# Designing a nanobody against an HxlR-type protein

The target is an HTH hxlR-type domain-containing protein from Actinomycetes.

Target sequence: MAESAEIVESEESCAALRSILSRVGEKWAPVVMTELVTEPRRFNELRRRLAPITQRMLTATLRGLESDGLITRTVHPTVPPQVEYGLTDAGRELLAILSGVARWTDRHLDAIHTARQASRGR

Starting nanobody, numbered sequentially along the chain: EVKLVESGGGLVQPGGSLRLSCAASGFTSFIHKMGWYRQTPGKQRDLVADIVSNGVTKYGDSVKGRFTISRDNTKNTVYLQMNSLKPEDTAVYYCAAALLYYSGELYWGQGTQVTVSS

Predicted complex (target, then binder):
């Protein structure tokens, strides 16, 4: 069965949306983005501030965020070269939207806890 | 309701010391970063110092060696010990906080005036 180009594009758009939401729901991705809100930072600064994150996990997190266009990686032409990470405009915009979701969660936290406790007895 | 409440500002002579405190309340999520910014009229707020929950600090260049930031995670309180104060340190000092997740902006206190004058 052949899908029209419009149906395939809609499915790809939905998959991209789910992928982005999954990325920002990961443990370290939003934490890294939050550290970049006020200023660009180098790798070792991020690693120290976010300990106990491992070097492998920070590298993977930064790679994923860069591949989704949420951060930039800038190489400064010094000796030795210096690498900085910063939020893109898209990353800032997304984080601001997600801050609204976080505030919504805070407002409803007691109700969420109550609902969850009621469900556990089933 | 989220609140940051500063205390400890005031008038001090050059070379003197002050200790600022900021208590955070109403936060339901973990506070990752707390810190202090300062502002003089007509200028942007500048970082004085911040501290993340694991104790790592960052200082503005003009205050390194004179100011010490510390934090009590059990009280959600941050402190700024300001020694060897100079007239150039005169400003409104603002407490700031950032949550661990999805924090697109800093939370701010009302500010406390520090005046260094003979």
């Amino acid at each position: 069965m052949a899908e029209s180009a419009e149906i395939v594009e809609s499915e790809e758009s939905c998959a991209a949306l789910r992928s982005i939401l999954s990325r920002v729901g990961e443990k370290w991705a939003p934490v890294v983005m939050t550290e970049l809100v006020t200023e660009p930072r180098r790798f070792n600064e991020l690693r120290r501030r976010l300990a106990p994150i491992t070097q492998r996990m920070l590298t993977a997190t930064l790679r994923g965020l860069e591949s989704d266009g949420l951060i930039t990686r800038t190489v400064h032409p010094t000796v030795p070269p210096q690498v900085e990470y910063g939020l893109t405009d898209a990353g800032r915009e997304l984080l601001a939207i997600l801050s609204g979701v976080a505030r919504w969660t805070d407002r409803h936290l007691d109700a969420i806890h109550t609902a969850r406790q009621a469900s556990r007895g089933r | 309701e989220v609140k940051l409440v500063e205390s400890g500002g005031g008038l001090v002579q050059p070379g003197g010391s002050l200790r600022l405190s900021c208590a955070a309340s109403g936060f339901t999520s973990f506070i990752h970063k707390m810190g202090w910014y300062r502002q003089t009229p007509g200028k942007q707020r500048d970082l004085v110092a911040d501290i993340v929950s694991n104790g790592v600090t960052k200082y503005g260049d003009s205050v390194k060696g004179r100011f010490t930031i510390s934090r009590d995670n059990t009280k959600n309180t941050v402190y700024l010990q300001m020694n060897s104060l100079k007239p150039e340190d005169t400003a409104v000092y603002y407490c700031a906080a950032a949550l661990l997740y999805y924090s697109g902006e800093l939370y701010w206190g009302q500010g406390t005036q520090v005046t260094v004058s003979s």

All structures and binding effects here are computed predictions, not laboratory measurements.

## Round 1

Problem: How does the binder fare with K58Y in CDR2 and G104T in CDR3?

Solution: It ranks far worse than the start, with no reliable pose. Tyrosine cannot replace K58's salt bridges to target E39 and E45, and threonine adds bulk near target L95. Either swap could be responsible.

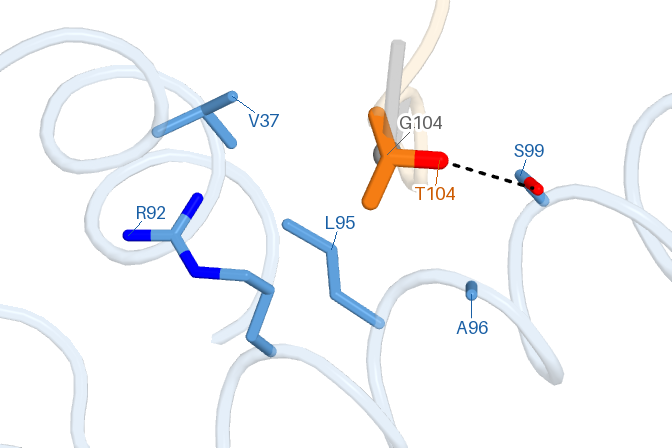
G104T near target V37, L95 and S99, with the old residue gray, the new orange and the target's blue. Here and below, any dashes link polar atoms that lie close in one sampled model; only those that persist from model to model count as bonds in the text.

## Round 2

Problem: What do L100P and Y102L do in the binder's CDR3?

Solution: They are predicted to be very harmful, leaving the binder's placement uncertain. Originally, L100 packs against target V31, while Y102 contacts target P30 and L98 and hydrogen-bonds to the V24 backbone. Leucine lacks tyrosine's hydroxyl, and proline may distort the loop.

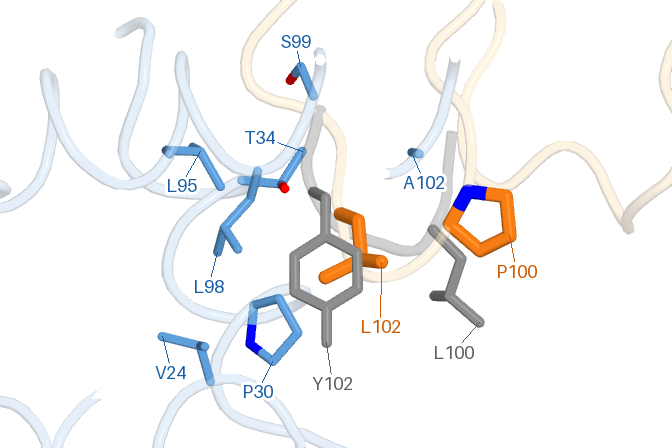
Y102L and L100P beside target V24, P30 and L98.

## Round 3

Problem: How does K33Y, in the binder's CDR1, compare?

Solution: It ranks far better and is carried forward. Lysine places a positive charge near target R41 and R49, whereas neutral tyrosine only brushes them, so the gain probably reflects less repulsion. Binder H32 also gains a hydrogen bond to the target's R49 backbone, and the binder's Y102 backbone gains one to target T34.

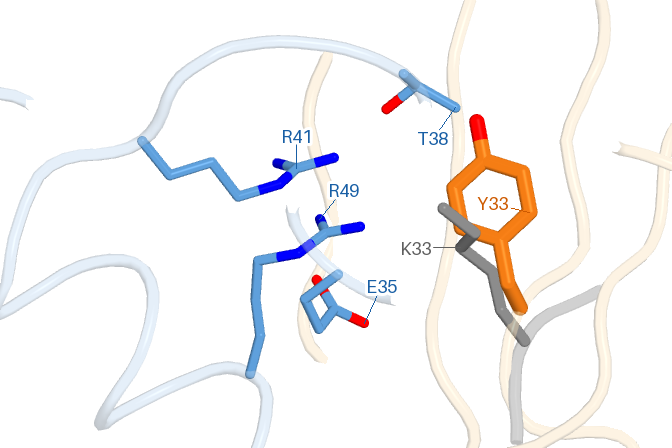
K33Y near target T38, R41 and R49.

## Round 4

Problem: What follows from binder swaps T28Y in CDR1 and G104A in CDR3?

Solution: The result is a better predicted binder, and both swaps stay. Y28 trades a hydrogen bond to target D106 for packing against R103 and D106. Alanine's methyl group rests on nonpolar target L95 and A96, which glycine hardly reaches. This round cannot separate the two effects.

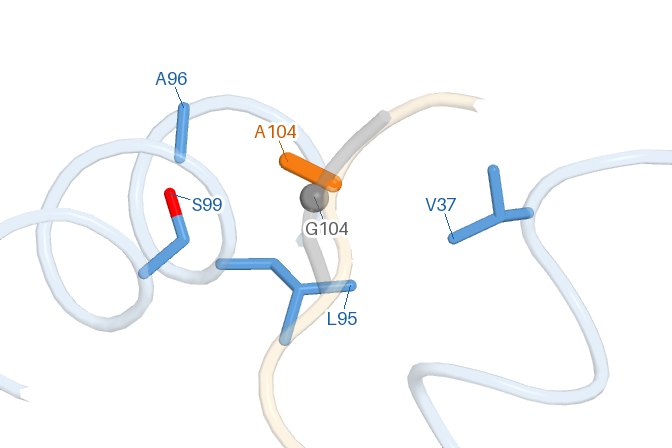
G104A beside target V37, L95 and A96.

## Round 5

Problem: Do binder swaps N54T in CDR2 and S103P in CDR3 help or hurt?

Solution: They rank far worse than the best design so far. Position 54's hydrogen bond moves from the target's R48 backbone to R49's, and P103 meets target L95. However, binder H32 and Y102 lose hydrogen bonds to the target backbone, and Y101 leaves target V31, suggesting a wider disturbance.

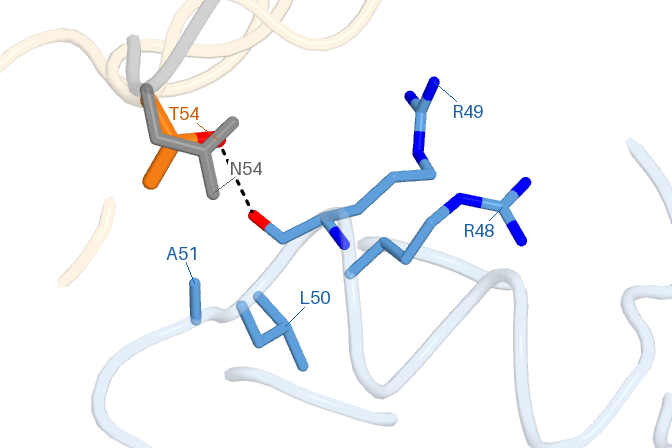
N54T beside target R48, R49 and A51.

## Round 6

Problem: What happens at the same CDR2 position with N54W alone?

Solution: It is predicted to destabilize the complex. Tryptophan lies against target L50, A51 and P52 but gives up the hydrogen bond to the R48 backbone. A small polar side chain seems to suit this accessible backbone better.

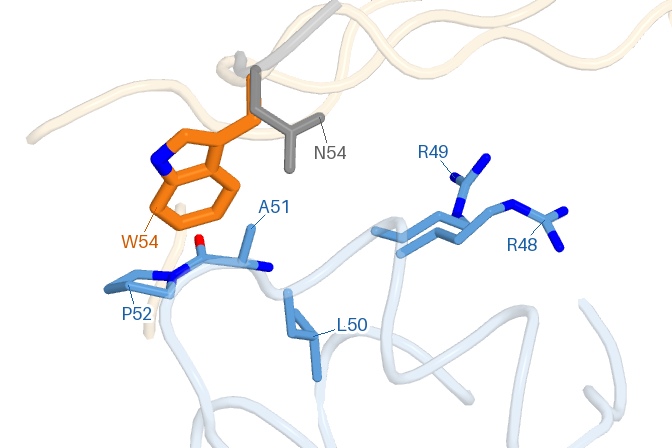
N54W beside target R48, L50, A51 and P52.

## Round 7

Problem: How does the binder respond to Y101S and A104F in CDR3?

Solution: It ranks far worse. Serine loses tyrosine's packing against target P30 and V31, and binder H32 and Y102 lose hydrogen bonds. These losses apparently outweigh F104's contacts with target P30, L95, L98 and S99, and a new salt bridge from binder E105 to target R103.

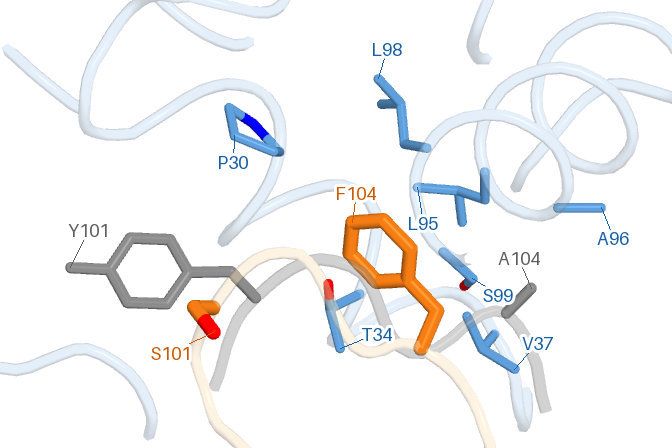
A104F and Y101S near target P30, L95 and L98.

## Round 8

Problem: What is the effect of Y102H and E105I in the binder's CDR3?

Solution: They make a much poorer predicted binder. Histidine keeps contact with target A102 but loses P30, L98 and S99, along with hydrogen bonds to V24 and T34. Binder position 105 only grazes the target either way, so Y102H is the likelier cause, though it is not tested alone.

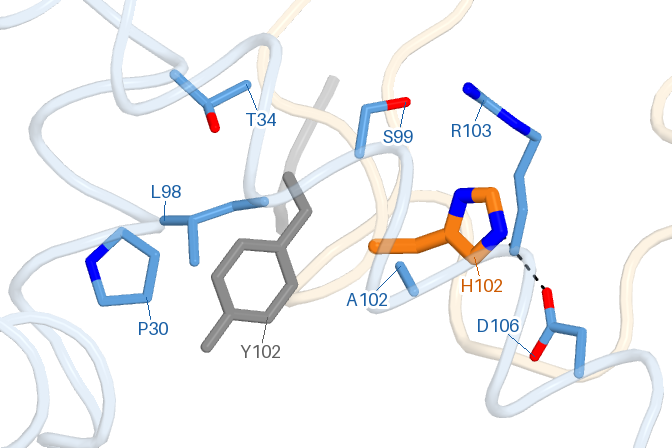
Y102H among target P30, T34, L98 and A102.

## Round 9

Problem: Where does A104I, in the binder's CDR3, rank?

Solution: It ranks worse. Isoleucine keeps target L95 and A96, reaches R92 and adds a backbone hydrogen bond to S99. The contacts do not explain the decline, although the branched side chain may be too bulky here.

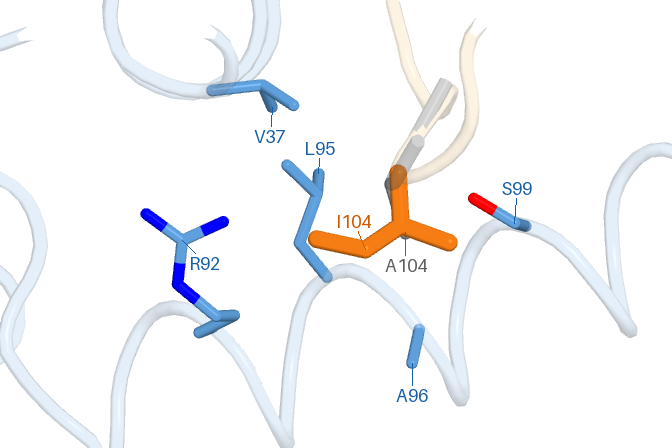
A104I beside target R92, L95, A96 and S99.

## Round 10

Problem: What comes of L99P with Y101M in the binder's CDR3?

Solution: The pair is predicted to stabilize the complex and joins the best design so far. P99 skims target T34 as leucine does, and methionine takes over tyrosine's packing against target P30 and V31. The unchanged contacts offer no explanation; a stiffer loop or a closer nonpolar fit is possible.

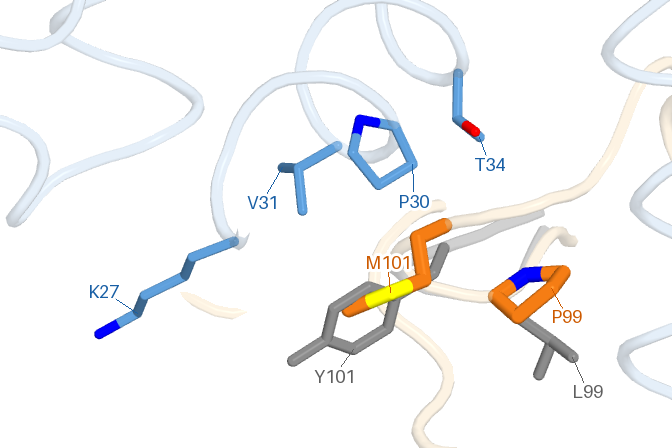
Y101M and L99P near target P30, V31 and T34.

## Round 11

Problem: What if Y28T restores the binder's original threonine in CDR1?

Solution: The swap is predicted to be harmless, ranking about the same, and Y28 stays. A hydrogen bond to target D106 replaces packing against A102, R103 and D106. This even trade suggests that G104A supplies the gain in round 4.

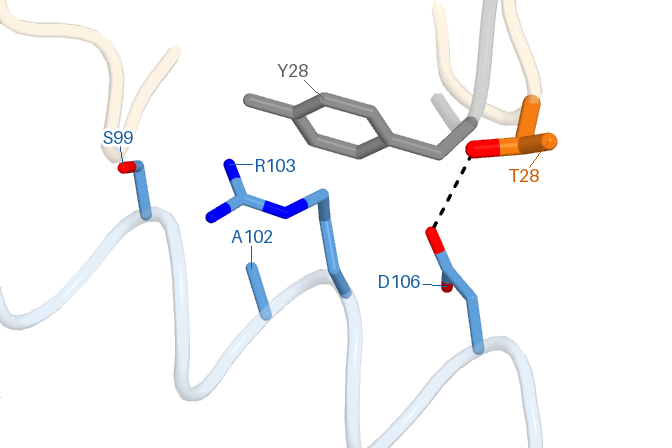
Y28T beside target A102, R103 and D106.

## Round 12

Problem: How do binder swaps V52I in CDR2 and S103R in CDR3 fare?

Solution: They rank far worse, and no dependable pose emerges. Isoleucine could upset V52's fit against target R49. Long, charged arginine could also crowd the space where S103 lightly touches target T34, V37, L95 and S99.

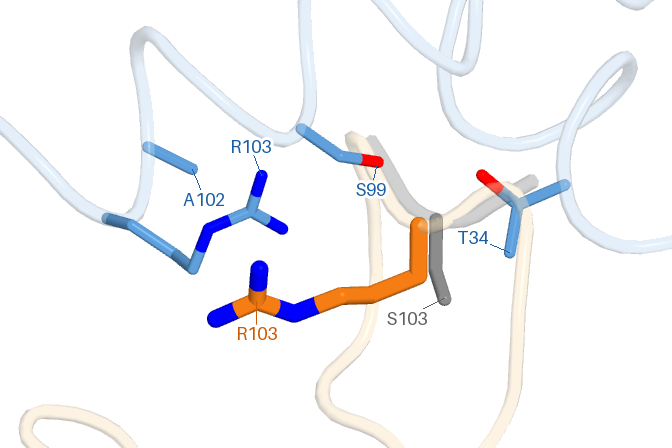
S103R near target T34, S99 and R103.

## Round 13

Problem: What happens with Y102I and S103F in the binder's CDR3?

Solution: The pair is predicted to destabilize the complex greatly. I102 retains target L98 and A102 but loses P30 and the hydrogen bond to V24, while F103 adds no firm contact. Tyrosine's reach and hydroxyl again appear to matter.

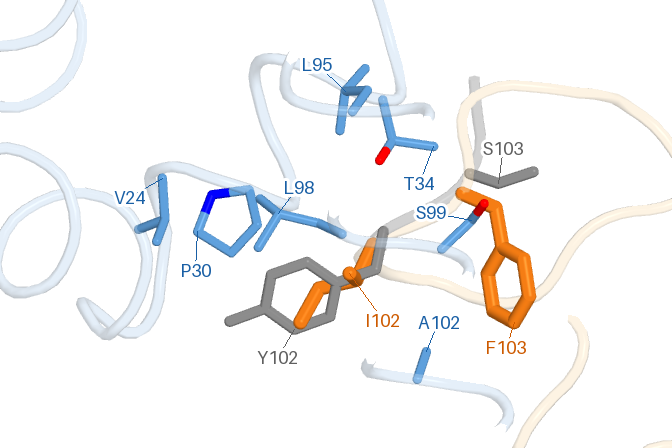
Y102I and S103F near target V24, P30 and L98.

## Round 14

Problem: How do binder swaps H32R in CDR1 and M101L in CDR3 compare?

Solution: Together they are predicted to be very harmful. R32 forms a salt bridge with target E35 but brings positive charge near R49 and loses L50. Branched leucine scarcely reaches target P30 and V31. Repulsion, looser packing or both may be responsible.

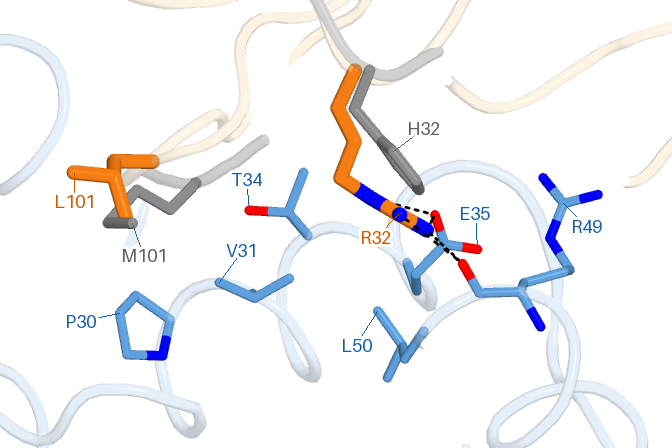
H32R and M101L near target P30, V31, E35 and R49.

## Round 15

Problem: What do H32Q in CDR1 and V52H in CDR2 do to the binder?

Solution: They give a poorer predicted binder. Q32 loses histidine's hydrogen bonds to target E35 and the R49 backbone. H52 makes its own bond to target E35 and still packs against R49, but this apparently does not compensate.

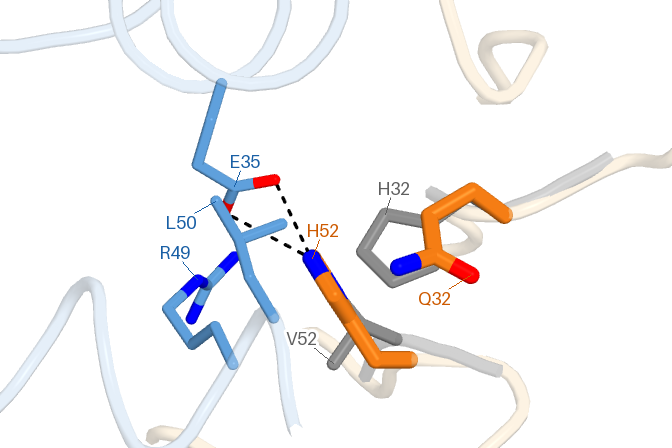
V52H and H32Q beside target E35, R49 and L50.

## Round 16

Problem: Where does the binder rank with Y33T in CDR1 and V56R in CDR2?

Solution: It ranks far worse and cannot be placed with confidence. V56 lies against target R48 and R49, so arginine there plausibly causes repulsion. Losing the binder's Y33 ring may also contribute.

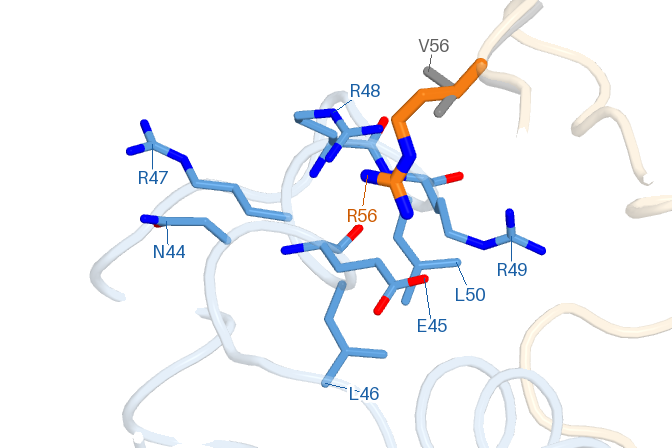
V56R, laid onto the earlier design's pose, near target E45, R48 and R49.

## The best design and what the target wants

The best design carries T28Y, K33Y, L99P, Y101M and G104A. It ranks far better than the start and has a confidently predicted interface.

Final sequence: EVKLVESGGGLVQPGGSLRLSCAASGFYSFIHYMGWYRQTPGKQRDLVADIVSNGVTKYGDSVKGRFTISRDNTKNTVYLQMNSLKPEDTAVYYCAAAPLMYSAELYWGQGTQVTVSS

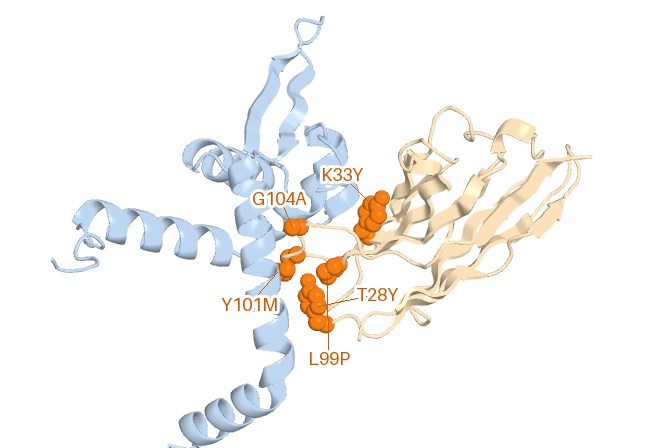
The final complex, with the target pale blue, the binder pale orange and side chains changed from the start as orange spheres.

Near target R41, R48 and R49, the predictions favor neutral tyrosine over lysine at binder position 33, the clearest single gain. They also favor keeping the binder's H32 and N54 for hydrogen bonds, and compact V52 and V56 for packing. The best design retains salt bridges from binder D50 to target R49, and from binder K58 to target E39 and E45.

Along the target's helices, the predictions favor nonpolar L100 and M101 at the target's P30–V31 patch, Y102 for both packing and hydrogen bonding, and small A104 against target L95 and A96. Binder position 28 accepts tyrosine or threonine.

The predictions disfavor bulk at binder positions 54 and 104. On the weaker evidence of paired swaps, they also disfavor replacing the binder's Y102 or S103, or adding positive charge near the target's arginines.